Side-chain substitutions in a minibinder against KorC

The target was the bacterial transcriptional repressor protein KorC.

Target sequence: MNNVIRTETLRPFSDGWTPPTGEEIKAVLSLVEERSGNKFTGVDASKYIGLPSETGRGKGSRTFRRWCKEGGIPYAAWALLCYKAGFGVIWESDEQRGEN

Starting binder sequence: QELNINERIGIALESGNIEALIELFKEDPQLAYIILQSREDSYEAMEKDGDYDAELKKKHKLFKKRRKEMMKAFAEYLEQQ

A model of the two together, with the target as the first chain:
Amino acid sequence: MNNVIRTETLRPFSDGWTPPTGEEIKAVLSLVEERSGNKFTGVDASKYIGLPSETGRGKGSRTFRRWCKEGGIPYAAWALLCYKAGFGVIWESDEQRGEN
Amino acid sequence: QELNINERIGIALESGNIEALIELFKEDPQLAYIILQSREDSYEAMEKDGDYDAELKKKHKLFKKRRKEMMKAFAEYLEQQ
């Protein structure tokens, strides 16, 4: 399994953020699974980011599947997945982290 | 220890518990803001995809209303410090 996520996807939106590919979105789900030891499906990811998904393969998961196929995940949703996968808070710059 | 603020925000939004939303916002305002922004962006994405029926429109309007109420209450809290 190839879980390569480019560094340019892991920075603040206004600081040269490059949107992830669909493959990178799928890779971050795999990293969440590795970190937790539990399955983390597209339905689980949808619930976590606040994308309405209905039980029994609801319509909300269709949007997430499209992001995994074509990219286009919104920054805030991506940032939450990165946070859950263990990349930390990508919306904070080094300056906000108090590098004094 | 348990950093599951997303689940707590979801519960508060579904129950309409504005006070709970404010307390969660006080706990980690930047994370709470990102969680709310992710929910709004998700509704907007579903709308653009045509994956957005009348039921979801109602949920989206309710979310916007509760977010607006929470932001107003939080702004008032900050003024009182």

All structures described here were computed, and every binding outcome was inferred from them rather than measured.

The first mutant combined E14A, I34V and S42N. Binder E14 had no steady contact, while in the third helix I34 lay against target A76, L80 and W91, and S42 against target L51. The mutant was predicted to bind worse than the starting design. V34 kept the same partners and N42 added a hydrogen bond to the target's I49 backbone, but binder D49 lost its bond to target T63. That loss, or the smaller valine, may have outweighed the gain.

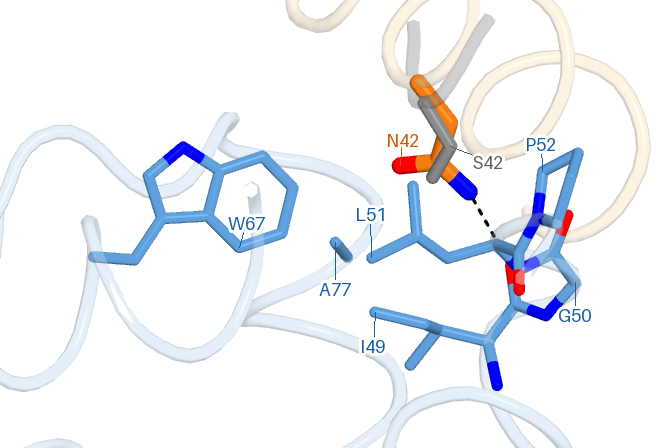
S42N near target I49, G50, L51 and W67, with the old side chain gray, the new one orange and target residues blue. Only one of the repeated predictions is pictured each time, with dashes for its possible hydrogen bonds; a bond that most other predictions lack is treated as absent in the text.

The starting design remained the current lead and next received L31F, I34D and I35L. Binder L31 had touched target Y83 and W91, and both isoleucines had touched target L80. Predicted binding was far lower. The binder shifted, F31 left target Y83, D34 only grazed target A76, and binder S38 lost its backbone partner, although L35 kept its contact. A carboxylate probably suited this hydrophobic patch poorly.

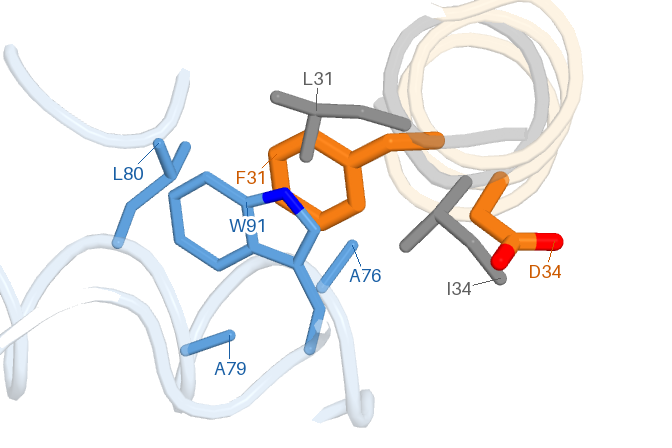
L31F and I34D near target A76, A79, L80 and W91, with the old binder laid onto the new pose.

S38A, R39K and D49E altered binder residues that had, respectively, hydrogen-bonded to the target's I49 backbone, touched target G50, and engaged target T63 and R66. For binding, the set was predicted to be detrimental. K39 kept its contact and E49 the salt bridge to target R66, but the hydrogen bonds from positions 38 and 49 disappeared. A38's added contact with target L80 apparently did not compensate.

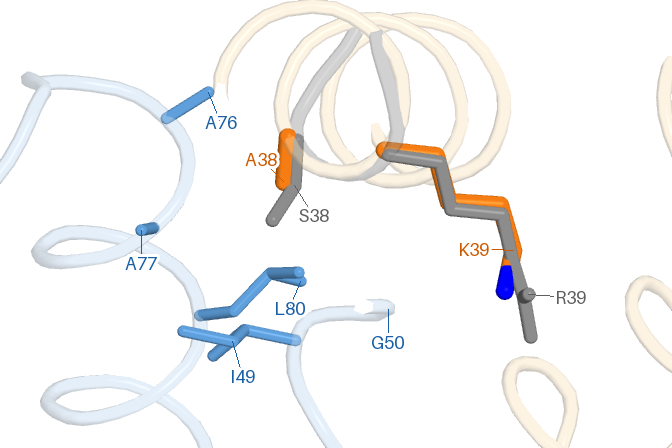
S38A and R39K near target I49, G50, A76 and L80.

L31I, S38M and Y43N replaced the binder's leucine beside target W91, its hydrogen-bonding serine and a tyrosine resting on target P52. On this prediction, they would make binding much weaker. I31 kept its partners, N43 had no steady contact, and M38 pressed against target I49, A76, A77 and L80 as the binder moved. Methionine may have been too bulky for the serine's place.

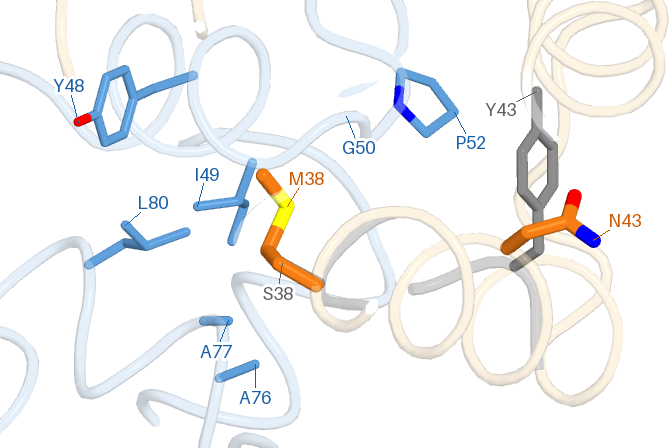
S38M and Y43N near target I49, P52, A76, A77 and L80.

The next mutant carried I34L, S38G and A45L, all in the third helix, where binder I34 and S38 had shared target A76 and A45 had touched target W67. It was predicted to bind far worse. No reliable arrangement of the complex emerged, so contacts could not explain the result. Glycine might have loosened the helix, or L45 crowded the target's tryptophan.

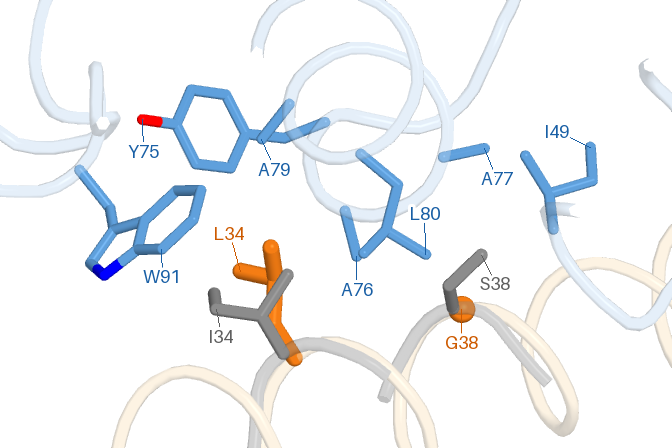
I34L and S38G near target I49, A76, L80 and W91.

L3A, L31E and Y43H changed a binder loop residue without steady contacts, together with the partners of target Y83, W91 and P52. Computed binding was much lower. H43 stayed on target P52 and bonded to the target's G50 backbone, whereas E31 left target Y83 and scarcely reached W91. Placing charge against these aromatic rings was the likeliest cost.

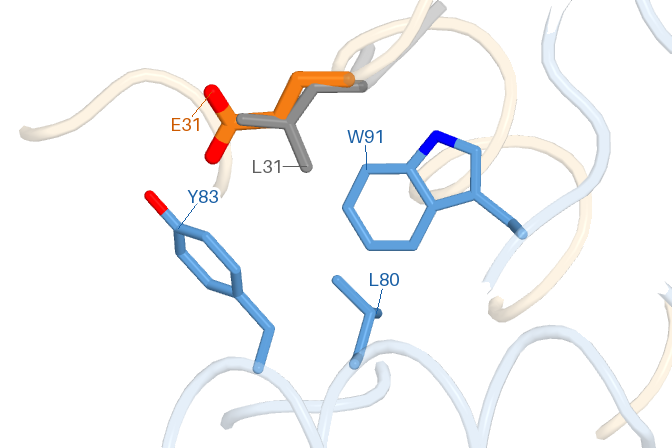
L31E near target L80, Y83 and W91.

L3F, S38V and L56G were then tried. Binder L3 lay off the interface, S38 bonded to the target's backbone, and L56, in the fourth helix, touched target P52. The predicted effect on binding was strongly detrimental. V38 gained nonpolar contacts but could not form the hydrogen bond, binder I34 left target L80, and G56 touched nothing steadily. All four replacements of S38 had removed its hydroxyl and fared poorly, suggesting that it mattered, although none was tested alone.

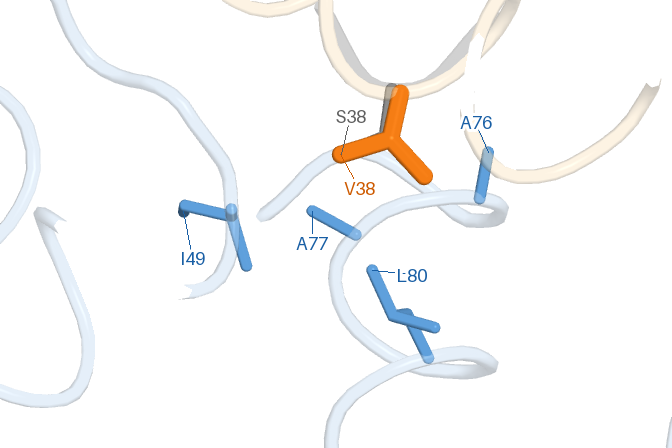
S38V near target I49, A76, A77 and L80.

D41L, S42L and M46D altered the binder residues facing target P74, L51 and P52. By prediction, they would weaken binding greatly. L41 kept its contact, L42 also reached target W67 and P74, and D46 exchanged target P52 for hydrogen bonds to S53 and T63. Further along the helix, binder L31 left target Y83 and I34 left L80, so the local gains may have unseated the hydrophobic patch.

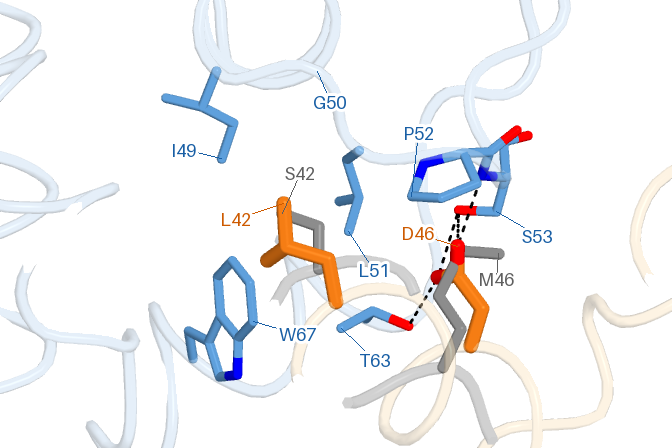
M46D and S42L near target L51, P52, S53, T63 and W67.

Another mutant combined N4S, Q30S and E55K. Binder N4 and E55 had no steady contacts, and Q30, in the third helix, only brushed target W91, E92 and Q96. It was predicted to bind better and became the current lead, carrying all three mutations forward. S30 hydrogen-bonded to target W91 and E92, while S4 and K55 stayed off the interface. The short hydroxyl side chain plausibly secured the patch's edge, though its contribution was not isolated.

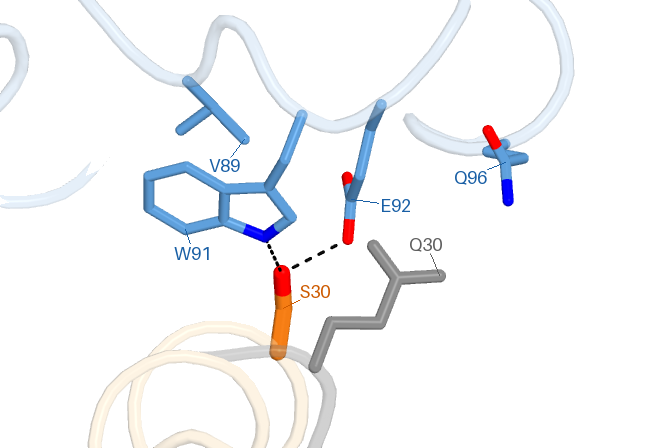
Q30S near target W91, E92 and Q96.

S30G, I34P and Y43K were made in this lead, replacing that serine and the binder's partners for target L80 and P52. Predicted binding fell sharply. G30 kept only a backbone bond to target W91, P34 lost target A76 and L80, and K43 traded target P52 for the G50 backbone. Proline probably distorted the helix as well as shrinking the nonpolar contact.

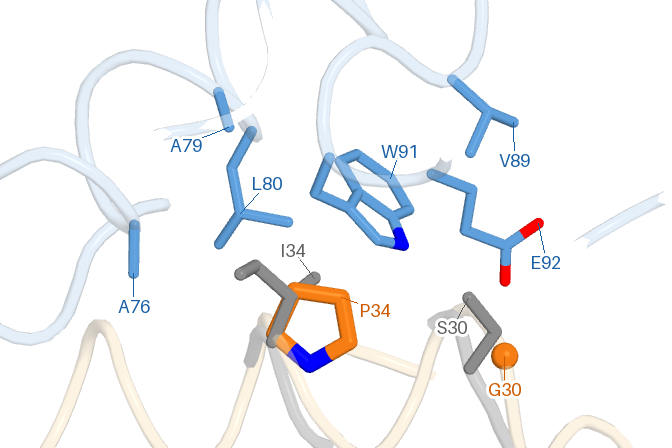
I34P and S30G near target A76, L80, W91 and E92.

L31P, Y43Q and L56F altered the binder's leucine against target Y83 and W91 and two residues touching target P52. As far as binding went, the combination was predicted to be detrimental. F56 stayed on target P52 but Q43 left it, P31 lost target W91, and binder I34 lost target L80. Thinner coverage of both hydrophobic sites was a likely cause.

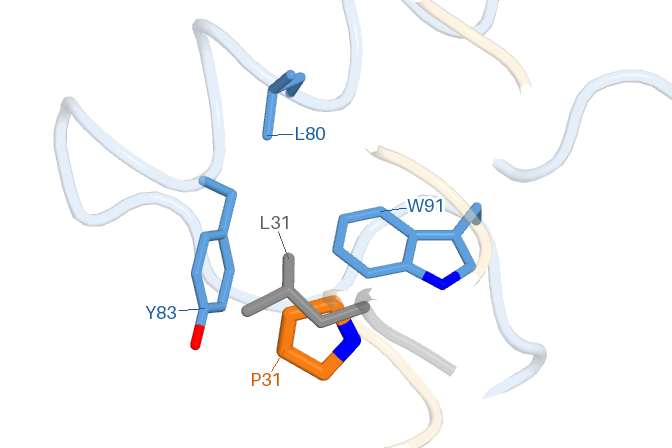
L31P near target L80, Y83 and W91.

L31I, D51E and L56I were conservative mutations of binder residues touching target Y83 and W91, R62, and P52, respectively. On this prediction, they would make binding stronger, and all three were kept in the new current lead. I31 additionally reached target L80, and I56 stayed on target P52. From the loop after the third helix, E51 hydrogen-bonded to target S61 and T63 and to the backbone of R62 and T63. Binder K59 also formed a salt bridge with target E54. Glutamate's extra reach may have helped, but the credit could not be divided.

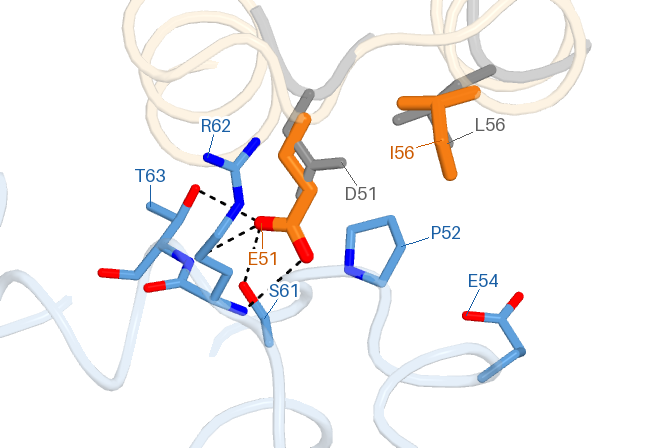
D51E and L56I near target P52, E54, S61, R62 and T63.

I34L, S42N and A73K followed. Binder I34 sat on the hydrophobic patch, S42 touched target L51, and A73 had no steady contact. The mutant was predicted to bind about as well as the current lead, which was retained. L34 added target A79 and N42 bonded to the target's I49 and G50 backbone, while binder E51 lost its bond to target S61. Gains and losses possibly balanced.

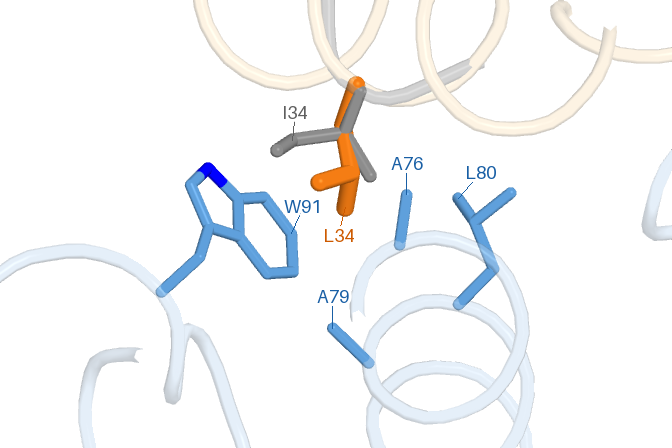
I34L near target A76, A79, L80 and W91.

I34L and A73K were also combined with N6P, in the first helix, where binder N6 had touched target Y48 and bonded to its backbone. Predicted binding was steady, and the lead was unchanged. P6 kept the contact without the bond, and L34 again reached target A79. The bond appeared dispensable here, and leucine's acceptance suggested that S38G or A45L had driven the earlier loss.

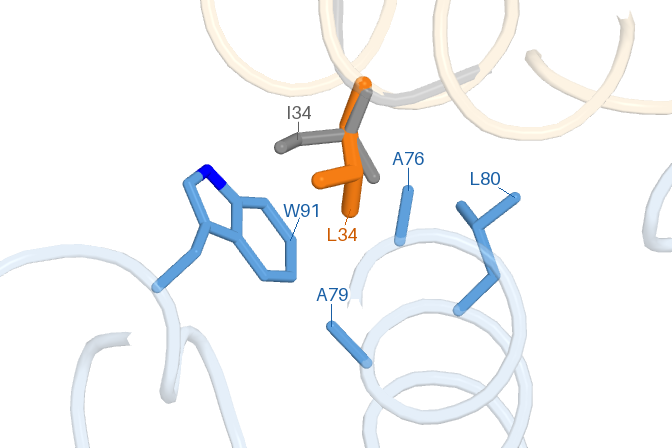
I34L beside target A76, A79, L80 and W91.

S42N, Y43F and E51D changed the binder's partners for target L51, P52 and the S61 to T63 stretch. Their predicted effect on binding was detrimental. N42 again bonded to the target's backbone, but F43 barely met target P52, and D51 kept only a bond to target T63. Loosening two neighboring sites together may have been responsible.

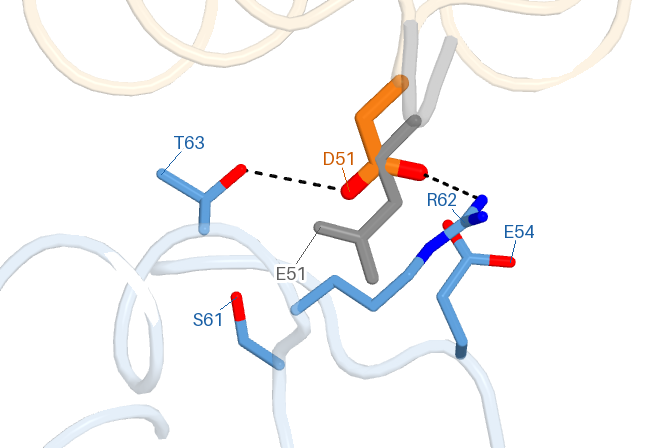
E51D near target S61, R62 and T63.

I35V, S42Y and D49Q replaced binder residues touching target L80, L51, and R62, T63 and R66, respectively. By prediction, they would make binding weaker. V35 kept its contact and Y42 reached many target residues, including S46 and W67. However, neutral Q49 lost the salt bridge and hydrogen bonds, and binder E51 left target S61. The added bulk apparently could not replace this polar network.

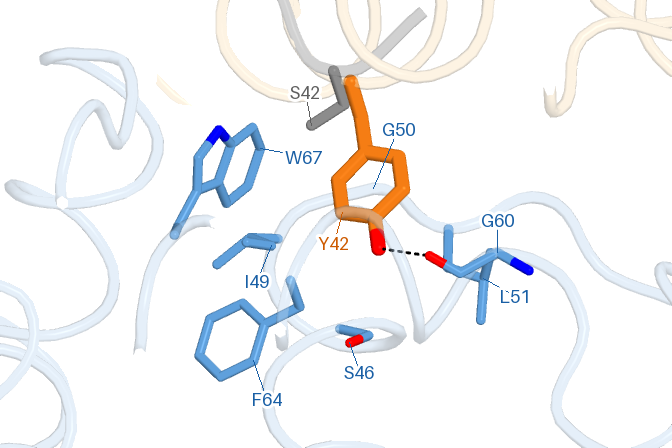
S42Y near target S46, I49, L51, G60 and W67.

I34L, S42N and E51D revisited the binder's contacts with the hydrophobic patch, target L51 and target S61 to T63. This mutant was predicted to bind about the same and did not displace the lead. L34 added target A79, N42 made its backbone bond, and D51 retained target R62 and T63 but not S61. Aspartate was therefore tolerable here, implying that the earlier decline with S42N and E51D reflected Y43F or the absence of L34.

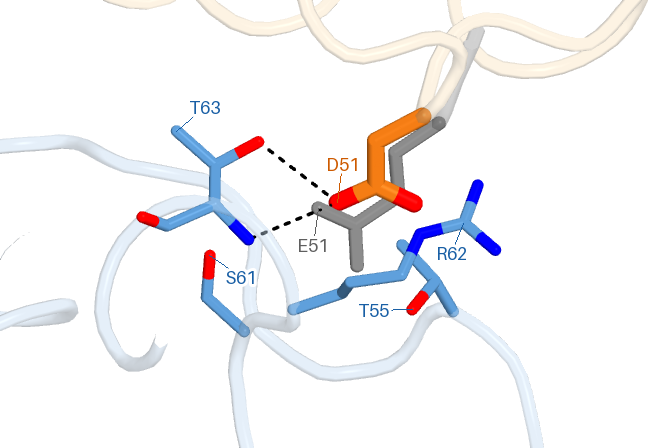
E51D near target T55, S61, R62 and T63.

I31Q, I34A and E51D altered two binder isoleucines contacting target L80 and W91, and the glutamate bonded to target S61 and T63. Predicted binding was far lower. Q31 and A34 both lost target L80, and A34 also lost A76, although D51 formed a salt bridge with target R62. Since aspartate had been tolerated before, lost hydrophobic packing was the more probable cause.

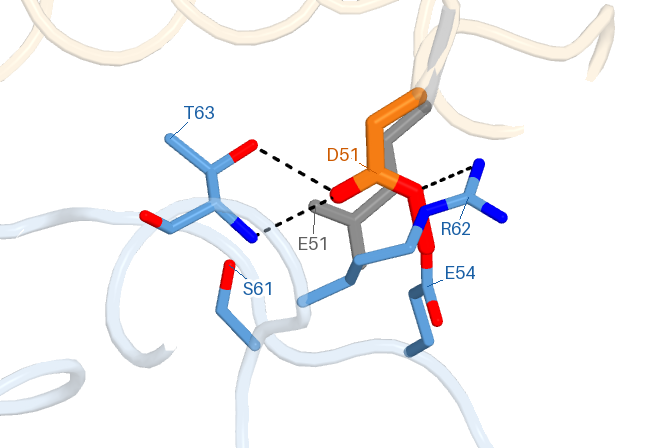
E51D near target E54, S61, R62 and T63.

The best design overall carried N4S, Q30S, L31I, D51E, E55K and L56I. It had a confidently modelled interface and was predicted to bind far better than the starting design.

Final binder sequence: QELSINERIGIALESGNIEALIELFKEDPSIAYIILQSREDSYEAMEKDGEYDAKIKKKHKLFKKRRKEMMKAFAEYLEQQ

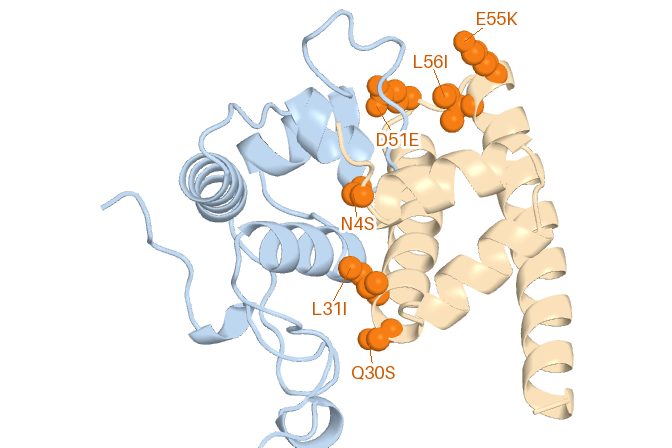
The final complex, with the target pale blue, the binder pale orange and side chains that differ from the start shown as orange spheres.

Against KorC, the predictions favored a binder helix covering target A76, L80, Y83 and W91 with leucine or isoleucine at positions 31 and 34, supported by I35. They favored serine at binder position 30, bonding to target W91 and E92, and at 38, bonding to the target's I49 backbone. Target L51 and P52 were best covered by binder Y43, M46 and an aliphatic residue at 56, with serine or asparagine at 42. Target S61 to R66 suited acidic partners, namely binder D49 and glutamate, or in some settings aspartate, at 51. With the caveat that mutations were always tested in groups, the predictions argued against charge, proline or smaller side chains on the hydrophobic patch, any of the tested replacements for binder S38, and bulky residues at 42, even where these added contacts.